A tryptophan on a helix of the RusA family crossover junction endodeoxyribonuclease from Eubacteriales is the most distinctive residue of the site considered here. Its indole ring lies among small, aliphatic and basic side chains, and the binder set against it is a helical minibinder of 67 residues. All structures and binding outcomes are computed, and none has been measured.

Target sequence: MRIVLNGVPPSLNRFAGRLNGWEYRGEKERWTSAVQWLAKRELARLGRPAAPDFAHVAITYFFPDRRRRDPDNYGGKFLLDGLTKAGAIRDDSFAHIALTVRGDTDRKRPRTEIVVTEGDKK

Starting binder sequence: MKKLEDLKEEIKKRVIEKSGLSASKKNLDILSQVVEALKDENIKIKTEEDLDKIIDEFAKEFKEVNQ

This is the structural model for those sequences.
Amino acid sequence: MRIVLNGVPPSLNRFAGRLNGWEYRGEKERWTSAVQWLAKRELARLGRPAAPDFAHVAITYFFPDRRRRDPDNYGGKFLLDGLTKAGAIRDDSFAHIALTVRGDTDRKRPRTEIVVTEGDKK
Amino acid sequence: MKKLEDLKEEIKKRVIEKSGLSASKKNLDILSQVVEALKDENIKIKTEEDLDKIIDEFAKEFKEVNQ
């Protein structure tokens, strides 16, 4: 299944020691709830399949500029929580997913693309 | 025939009202993000019944996500 959200979640380091914890919680709830909602709609469209035992989750961020961004600040925790709550994945553990995170640039349409496919661990 | 994006503000207003959720910044931001994400799905609205159905669906779904 595939879902696309406008924009890119904030870097985790934006909240370290300089930002109000309320802003962090607000962004977390916004991204997790939006992913949960969109994933639930996509699952319903696909006939409400059960979450696979193992899934490949591919996240691609399309940033609005080419500024340096480090992947470890864009691990996708808010997005994975939304997928779990929707039942698109069993959970975000190594036992149940392989995660790929990629960054790209699109100045005209910054966005986050999430692709979940049934995986074969081995 | 109308597109989801042509009715975006009406849909957001009516979904908040129908869901019973507060018109807080958080709820409006979530709803805006979902509506923006779905405008590329080429959802078309031909009648008022089509619109009413979408409002009912979104209101139900939004309540479920926020509970």

In the starting model, target Trp37 is surrounded by Ile30, Leu31 and Val34 from the binder's second helix and by Phe58, Glu61, Phe62 and Val65 from its third. Binder Glu61 also forms a hydrogen bond with Trp37 and a salt bridge with target Arg41. Each variant is made from, and compared with, the best design so far, termed the parent sequence.

## Variant 1: F58Y and V65L

Predicted binding to the target under F58Y and V65L is improved. Both third-helix positions keep their target partners: Tyr58 lies against Trp37 and Arg41, and Leu65 against Ser33, Gln36 and Trp37. Elsewhere, binder Glu41 gains a salt bridge to target Arg41, while some contact with target Leu38 is lost. The longer leucine may fill the space beside the indole better, but the two substitutions cannot be separated here. Both are carried forward.

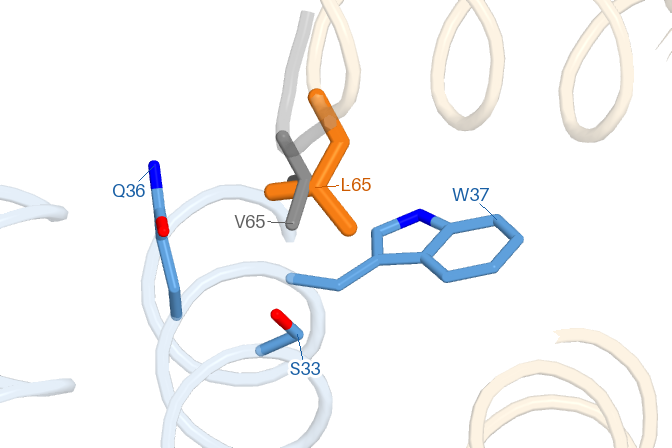
V65L, with the old side chain in gray, the new one in orange, and target Ser33, Gln36 and Trp37 in blue. The close-ups each come from a single predicted structure, whose polar contacts are dashed; the discussion ignores those that don't recur across predictions.

## Variant 2: Q33M

Q33M, when placed in the parent sequence, favorably shifts predicted binding. On the second helix, Gln33 touches target Leu5, Asn6 and Ala34 and hydrogen-bonds to the Asn6 backbone. Met33 keeps Ala34 but turns to target Arg30 and Trp31, and binder Ala37 and Leu38 regain contact with target Leu38. A flexible nonpolar side chain plausibly suits this patch well enough to outweigh the loss of the hydrogen bond and of salt bridges to target Glu29 and Arg30. Q33M joins the parent sequence.

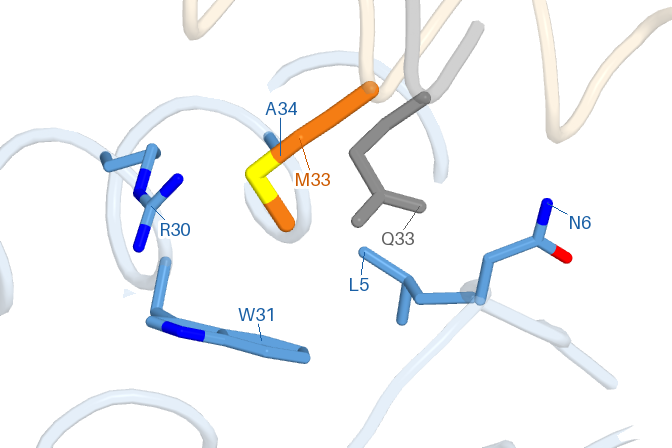
Q33M with target Leu5, Asn6, Arg30, Trp31 and Ala34.

## Variant 3: F62W

Under F62W, the predicted affinity of the binder moves downward. Either ring at this third-helix position rests against target Trp37, but with tryptophan, binder Leu38 loses target Leu38 and Arg41, and binder Glu41 loses its salt bridge. The larger ring may therefore disturb the seating of the neighboring helix. Phe62 is retained.

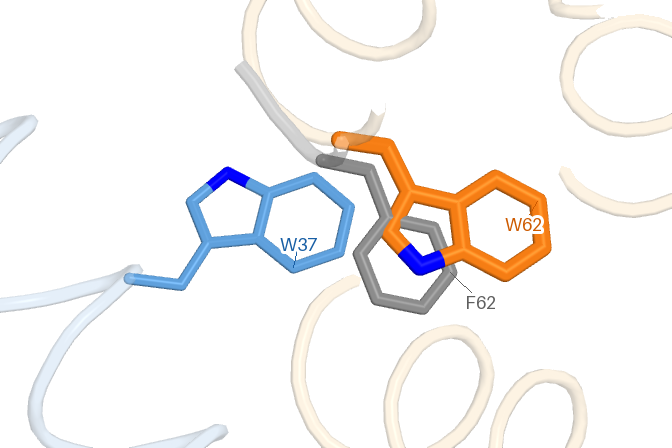
F62W beside target Trp37.

## Variant 4: I30A, E61F, F62W and L65V

Modelled binding by the variant with I30A, E61F, F62W and L65V trails far behind that of the parent sequence. Ile30 lies against target Ser33 and Trp37, whereas Ala30 only grazes the target helix and misses the indole. Phe61 spreads over target Trp37, Lys40, Arg41 and Ala44 but cannot supply the glutamate's hydrogen bond or salt bridge. Trp62 and Val65 keep their predecessors' partners. Lost packing and polar bonds probably add to the cost already seen for F62W, and the set is discarded.

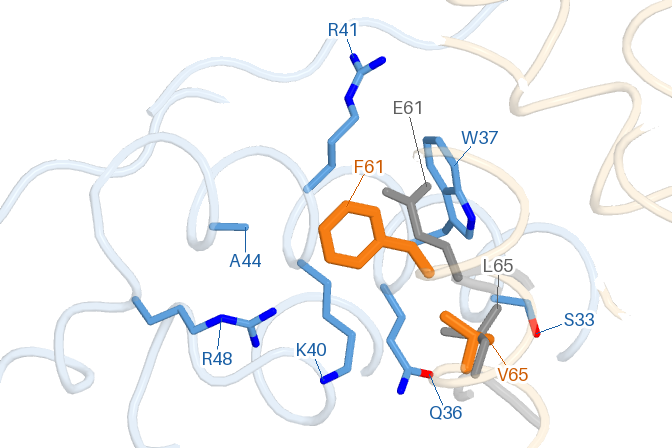
E61F and L65V with target residues including Ser33, Gln36, Trp37, Lys40 and Arg41.

## Variant 5: E36T and L65H

The binder bearing E36T and L65H is predicted to underperform the parent sequence by a wide margin. Position 36, on the second helix, only brushes target Asn6 with either side chain. His65 gains a hydrogen bond to target Ser33 and still meets Gln36, but gives up the leucine's contact with Trp37. Binder Leu38 and Glu41 also disengage from target Arg41. Reduced nonpolar cover of the indole is a likely cause, although L65H is not tested alone. Neither substitution is kept.

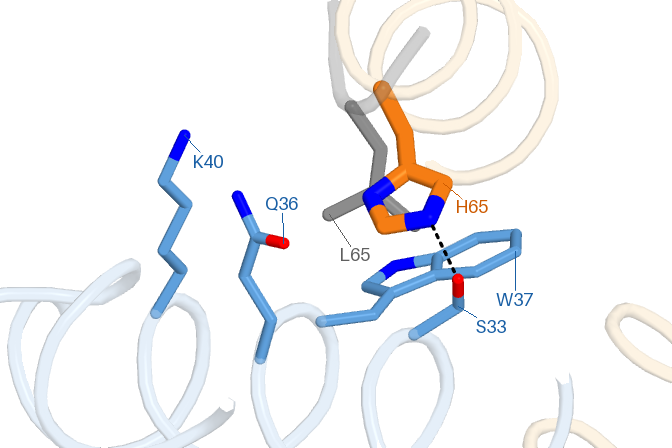
L65H with target Ser33, Gln36, Trp37 and Lys40.

## Variant 6: L31F and L38A

With L31F and L38A, predicted binding goes down sharply. Both lie on the second helix, where Phe31 maintains the leucine's contact with target Trp37. Binder Leu38 rests against target Leu38 and Arg41, but alanine scarcely reaches the arginine. The truncation probably leaves a gap in the hydrophobic interface, though crowding by Phe31 could also contribute. The parent sequence stands.

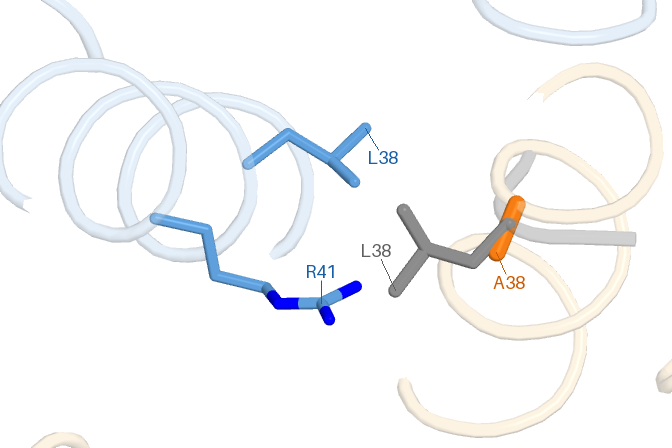
Binder substitution L38A opposite target Leu38 and Arg41.

## Variant 7: E36D

Computed binding to the target under E36D is preserved. Aspartate keeps the negative charge on a shorter side chain and, like glutamate, makes only glancing contact with target Asn6. Binder Val34 loses its contact with target Leu38 at no evident cost. Position 36 appears peripheral, and Glu36 stays.

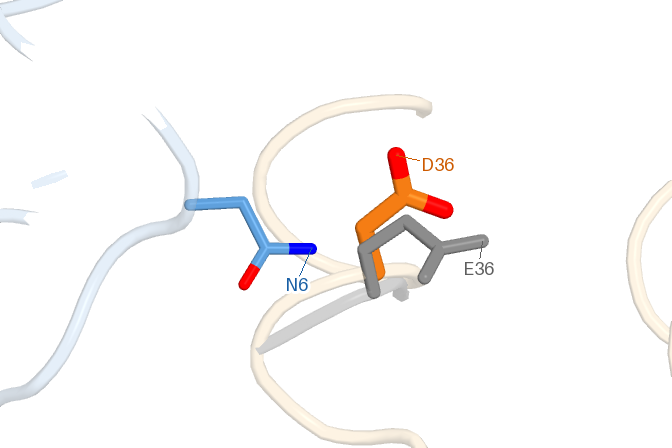
E36D beside target Asn6.

## Variant 8: E36M and F62Y

Placed together in the parent sequence, E36M and F62Y unfavorably shift predicted binding. Met36 remains at the fringe of target Asn6, and Tyr62 meets target Trp37 as phenylalanine does, while binder Leu65 loses target Ser33. The added hydroxyl may be poorly accommodated, but the contacts do not clearly explain the decline. The pair is not adopted.

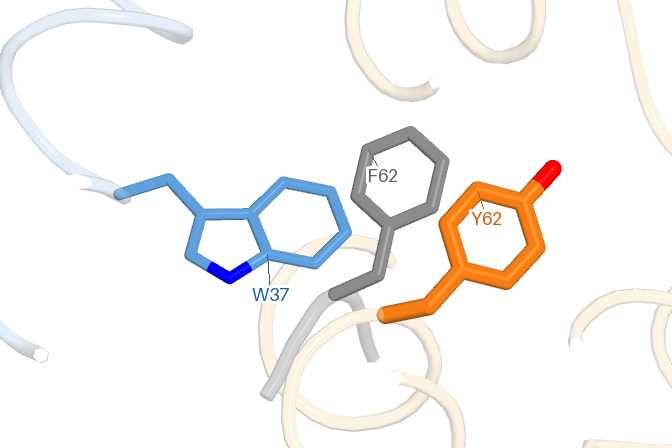
F62Y beside target Trp37.

## Variant 9: L7I, K8L, N42L and I43K

Under L7I, K8L, N42L and I43K, the expected affinity moves upward. Positions 7 and 8 belong to the first helix and positions 42 and 43 to the second, and none touches the target consistently before or after substitution. At the interface, binder Lys39 is no longer close to the similarly charged target Arg109. Relief of that repulsion, or altered packing within the binder, might account for the gain, which cannot be assigned to any single substitution. All four enter the parent sequence.

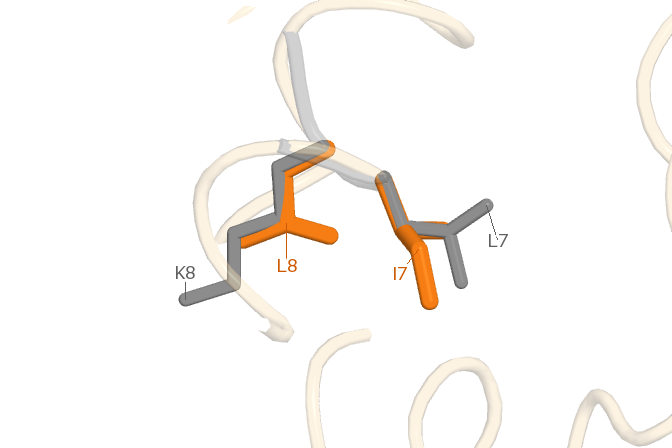
L7I and K8L on the binder, with no target residue near enough to be drawn.

## Variant 10: I30H, A37L, E61Y and L65K

Predicted binding by the variant with I30H, A37L, E61Y and L65K falls far short of that of the parent sequence. The binder shifts on the target, and positions 30, 61 and 65 all leave Trp37. His30 moves to target Glu29, Tyr61 trades the Arg41 salt bridge for hydrogen bonds to target Ser33 and Gln36, and Lys65 only skims Ser33. On the second helix, Ala37 sits against target Leu38, whereas Leu37 meets target Arg30, Trp31 and Ala34 and forms a backbone hydrogen bond with Asn6. Added bulk here and polar replacements around the indole may together make the original fit untenable. None is carried forward.

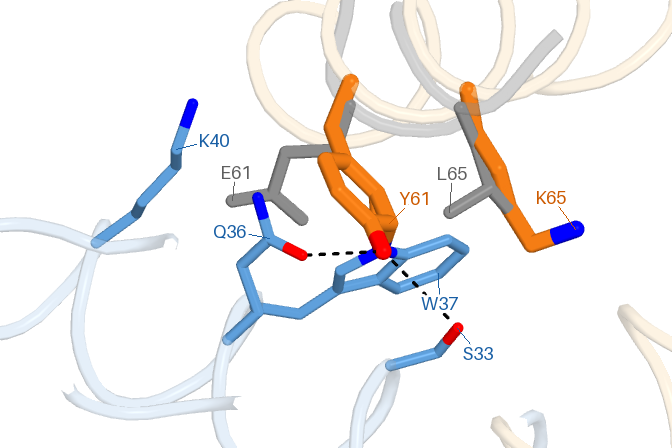
E61Y and L65K with target Ser33, Gln36, Trp37 and Lys40, the old binder superimposed on the new pose.

## Variant 11: I30L, A37G, E57K and F62Y

The binder bearing I30L, A37G, E57K and F62Y greatly underperforms the parent sequence in the predictions. Leu30 touches target Ser33 and Ala34 but misses Trp37, which Tyr62 still contacts. Gly37 exchanges the alanine's packing against target Leu38 for a backbone hydrogen bond to target Val4. On the third helix, Lys57 puts a positive charge beside target Arg41, where Glu57 forms a salt bridge. Repulsion and thinner packing are both plausible contributors, and the parent sequence is unchanged.

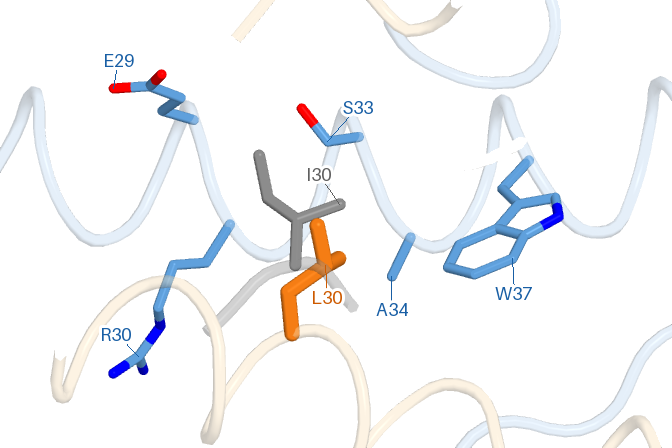
I30L with target Glu29, Arg30, Ser33, Ala34 and Trp37.

## Variant 12: E36N

With E36N, predicted binding stays about level. The neutral amide has the same marginal contact with target Asn6 as the glutamate, which suggests that the charge at binder position 36 contributes little. The substitution is not retained.

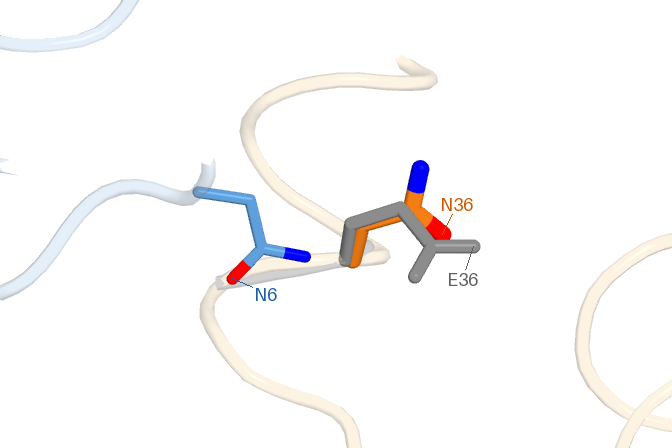
E36N beside target Asn6.

## Variant 13: M33F and Y58F

Modelled binding under M33F and Y58F is essentially preserved. Phe33 covers target Arg30, Trp31 and Ala34, as methionine does, and also reaches Leu5. Phe58 keeps the tyrosine's contacts with target Trp37 and Arg41. Unless opposing effects cancel, position 33 accepts either large nonpolar residue and the hydroxyl of Tyr58 is dispensable. Met33 and Tyr58 remain in the parent sequence.

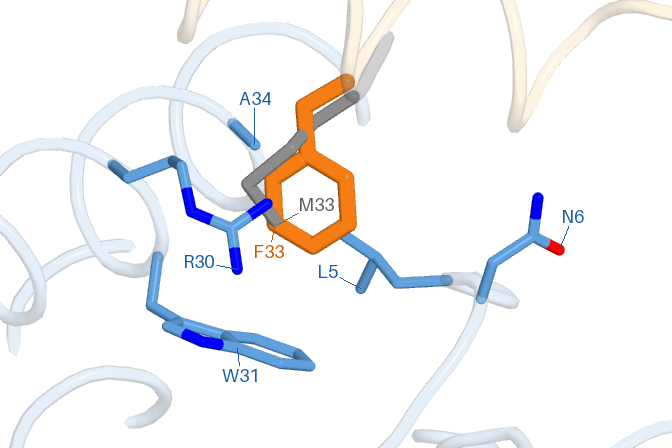
M33F with target Leu5, Asn6, Arg30, Trp31 and Ala34.

## Variant 14: E36S

E36S, when placed in the parent sequence, leaves predicted binding about where it is. Ser36 hydrogen-bonds to target Asn6, including through the backbone, where glutamate hardly makes contact. At the rim of the interface, such bonds may do little more than replace bonds to water. Glu36 is kept.

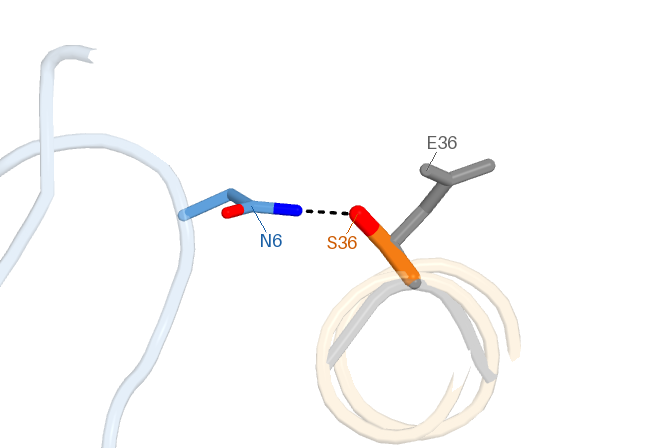
E36S beside target Asn6.

## Variant 15: D29Q

Under D29Q, the computed affinity does not move appreciably. Asp29, on the second helix, lies against target Arg30, and glutamine keeps this contact while adding a hydrogen bond. The new bond may simply offset the removal of a negative charge near the arginine. The parent sequence keeps Asp29.

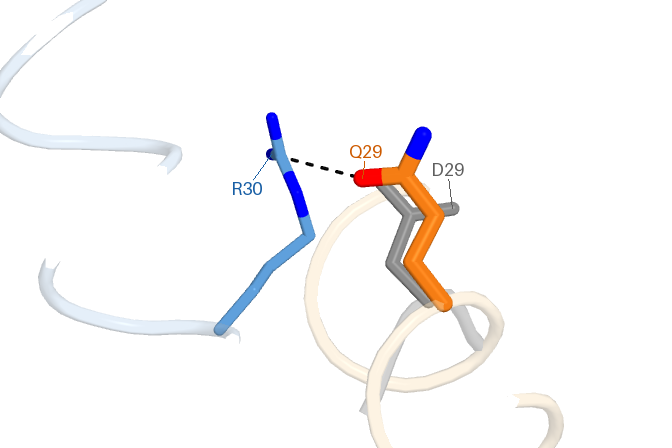
D29Q beside target Arg30.

## Variant 16: Y58M and F62E

Binding by the variant with Y58M and F62E is expected to lag far behind that of the parent sequence. Met58 touches target Trp37 but lacks the tyrosine's contact with Arg41. Glu62 stays against Trp37 and hydrogen-bonds to it, yet places a carboxylate where a nonpolar ring otherwise sits. Binder Leu31 also loses Trp37, and binder Glu57 its salt bridge. Stripping water from the new charge may cost more than the hydrogen bond returns, although Y58M could share responsibility. Both are discarded.

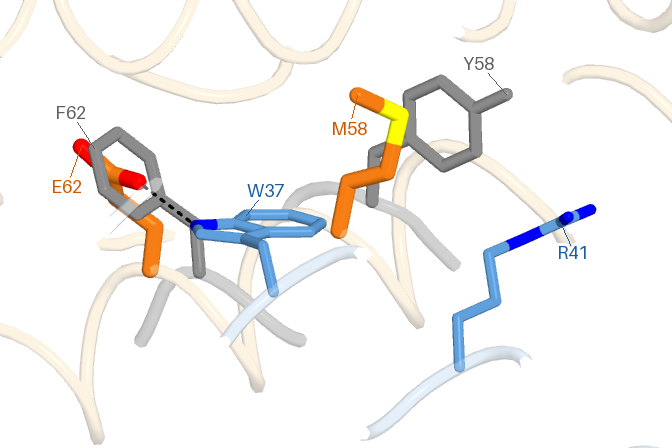
Y58M and F62E with target Trp37 and Arg41.

## Variant 17: E61L

The binder bearing E61L is predicted to underperform the parent sequence. Leu61 lies against target Trp37, Lys40 and Arg41, but forms neither the glutamate's hydrogen bond to Trp37 nor its salt bridge to Arg41. Binder Leu31 and Tyr58 also lose contact with Trp37 and Arg41, respectively. This single substitution suggests that nonpolar contact does not replace a well-placed carboxylate here, and Glu61 is retained.

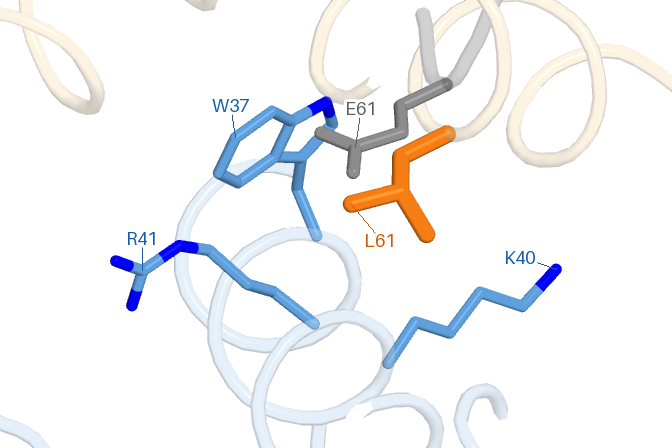
E61L with target Trp37, Lys40 and Arg41.

## Variant 18: D29L and L65F

With D29L and L65F, predicted binding drops steeply. Leu29 maintains the aspartate's contact with target Arg30, without the complementary charge. Phe65 touches target Ser33 and Gln36 but, like histidine earlier, loses Trp37. A rigid ring may fit this space less well than a branched aliphatic side chain, though neither ring is tested alone. The pair is not adopted.

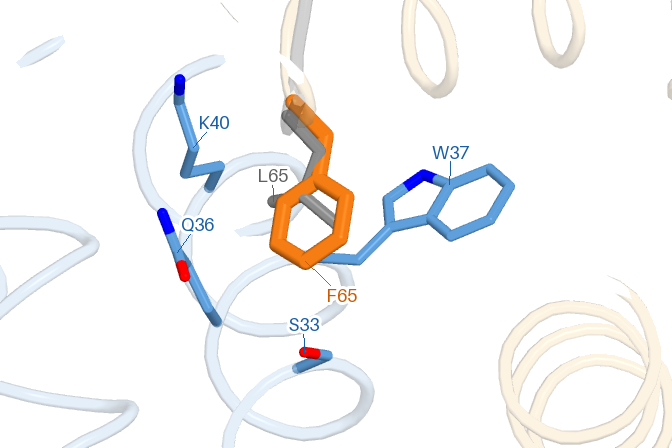
L65F with target Ser33, Gln36, Trp37 and Lys40.

## The resulting design and the preferences of the site

The best design is variant 9, which carries L7I, K8L, Q33M, N42L, I43K, F58Y and V65L. It is predicted to bind far better than the starting design, and its interface is modelled with confidence.

Final binder sequence: MKKLEDILEEIKKRVIEKSGLSASKKNLDILSMVVEALKDELKKIKTEEDLDKIIDEYAKEFKELNQ

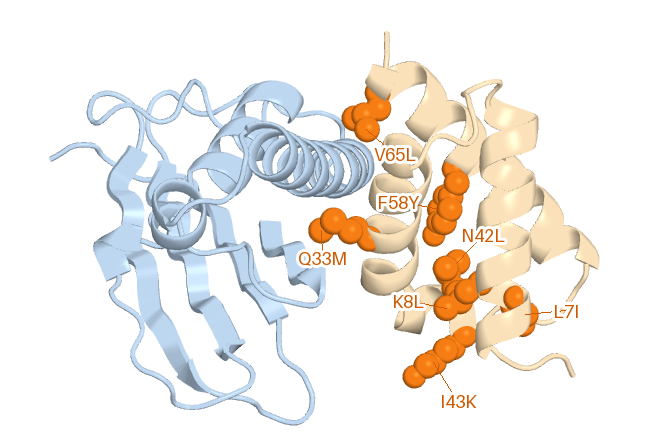
The whole final complex, with the target in pale blue, the binder in pale orange, and side chains that differ from the start as orange spheres.

The predictions favor a close, largely nonpolar enclosure of target Trp37, built from aliphatic binder residues (Ile30, Leu31, Val34 and Leu65) and aromatic ones (Phe62, and tyrosine or phenylalanine at 58). Beside it, they favor methionine, or perhaps phenylalanine, at binder position 33 against target Arg30, Trp31 and Ala34, with binder Ala37 and Leu38 covering target Leu38. The best-supported polar residue is binder Glu61, which engages both Trp37 and Arg41, while binder Glu41 and Glu57 add negative charge around that arginine. Binder position 36 tolerates several polar residues and position 29 accepts glutamine, but extra hydrogen bonds there bring no predicted gain. Substitutions away from the interface can help.

On the evidence of single substitutions, the predictions disfavor tryptophan at binder position 62 and leucine at 61. With less certainty, because the substitutions come in combination, they also argue against tyrosine or glutamate at 62, a ring or a positive charge at 65, truncation at 30 or 38, replacement of Ala37 by glycine or leucine, and a lysine facing target Arg41.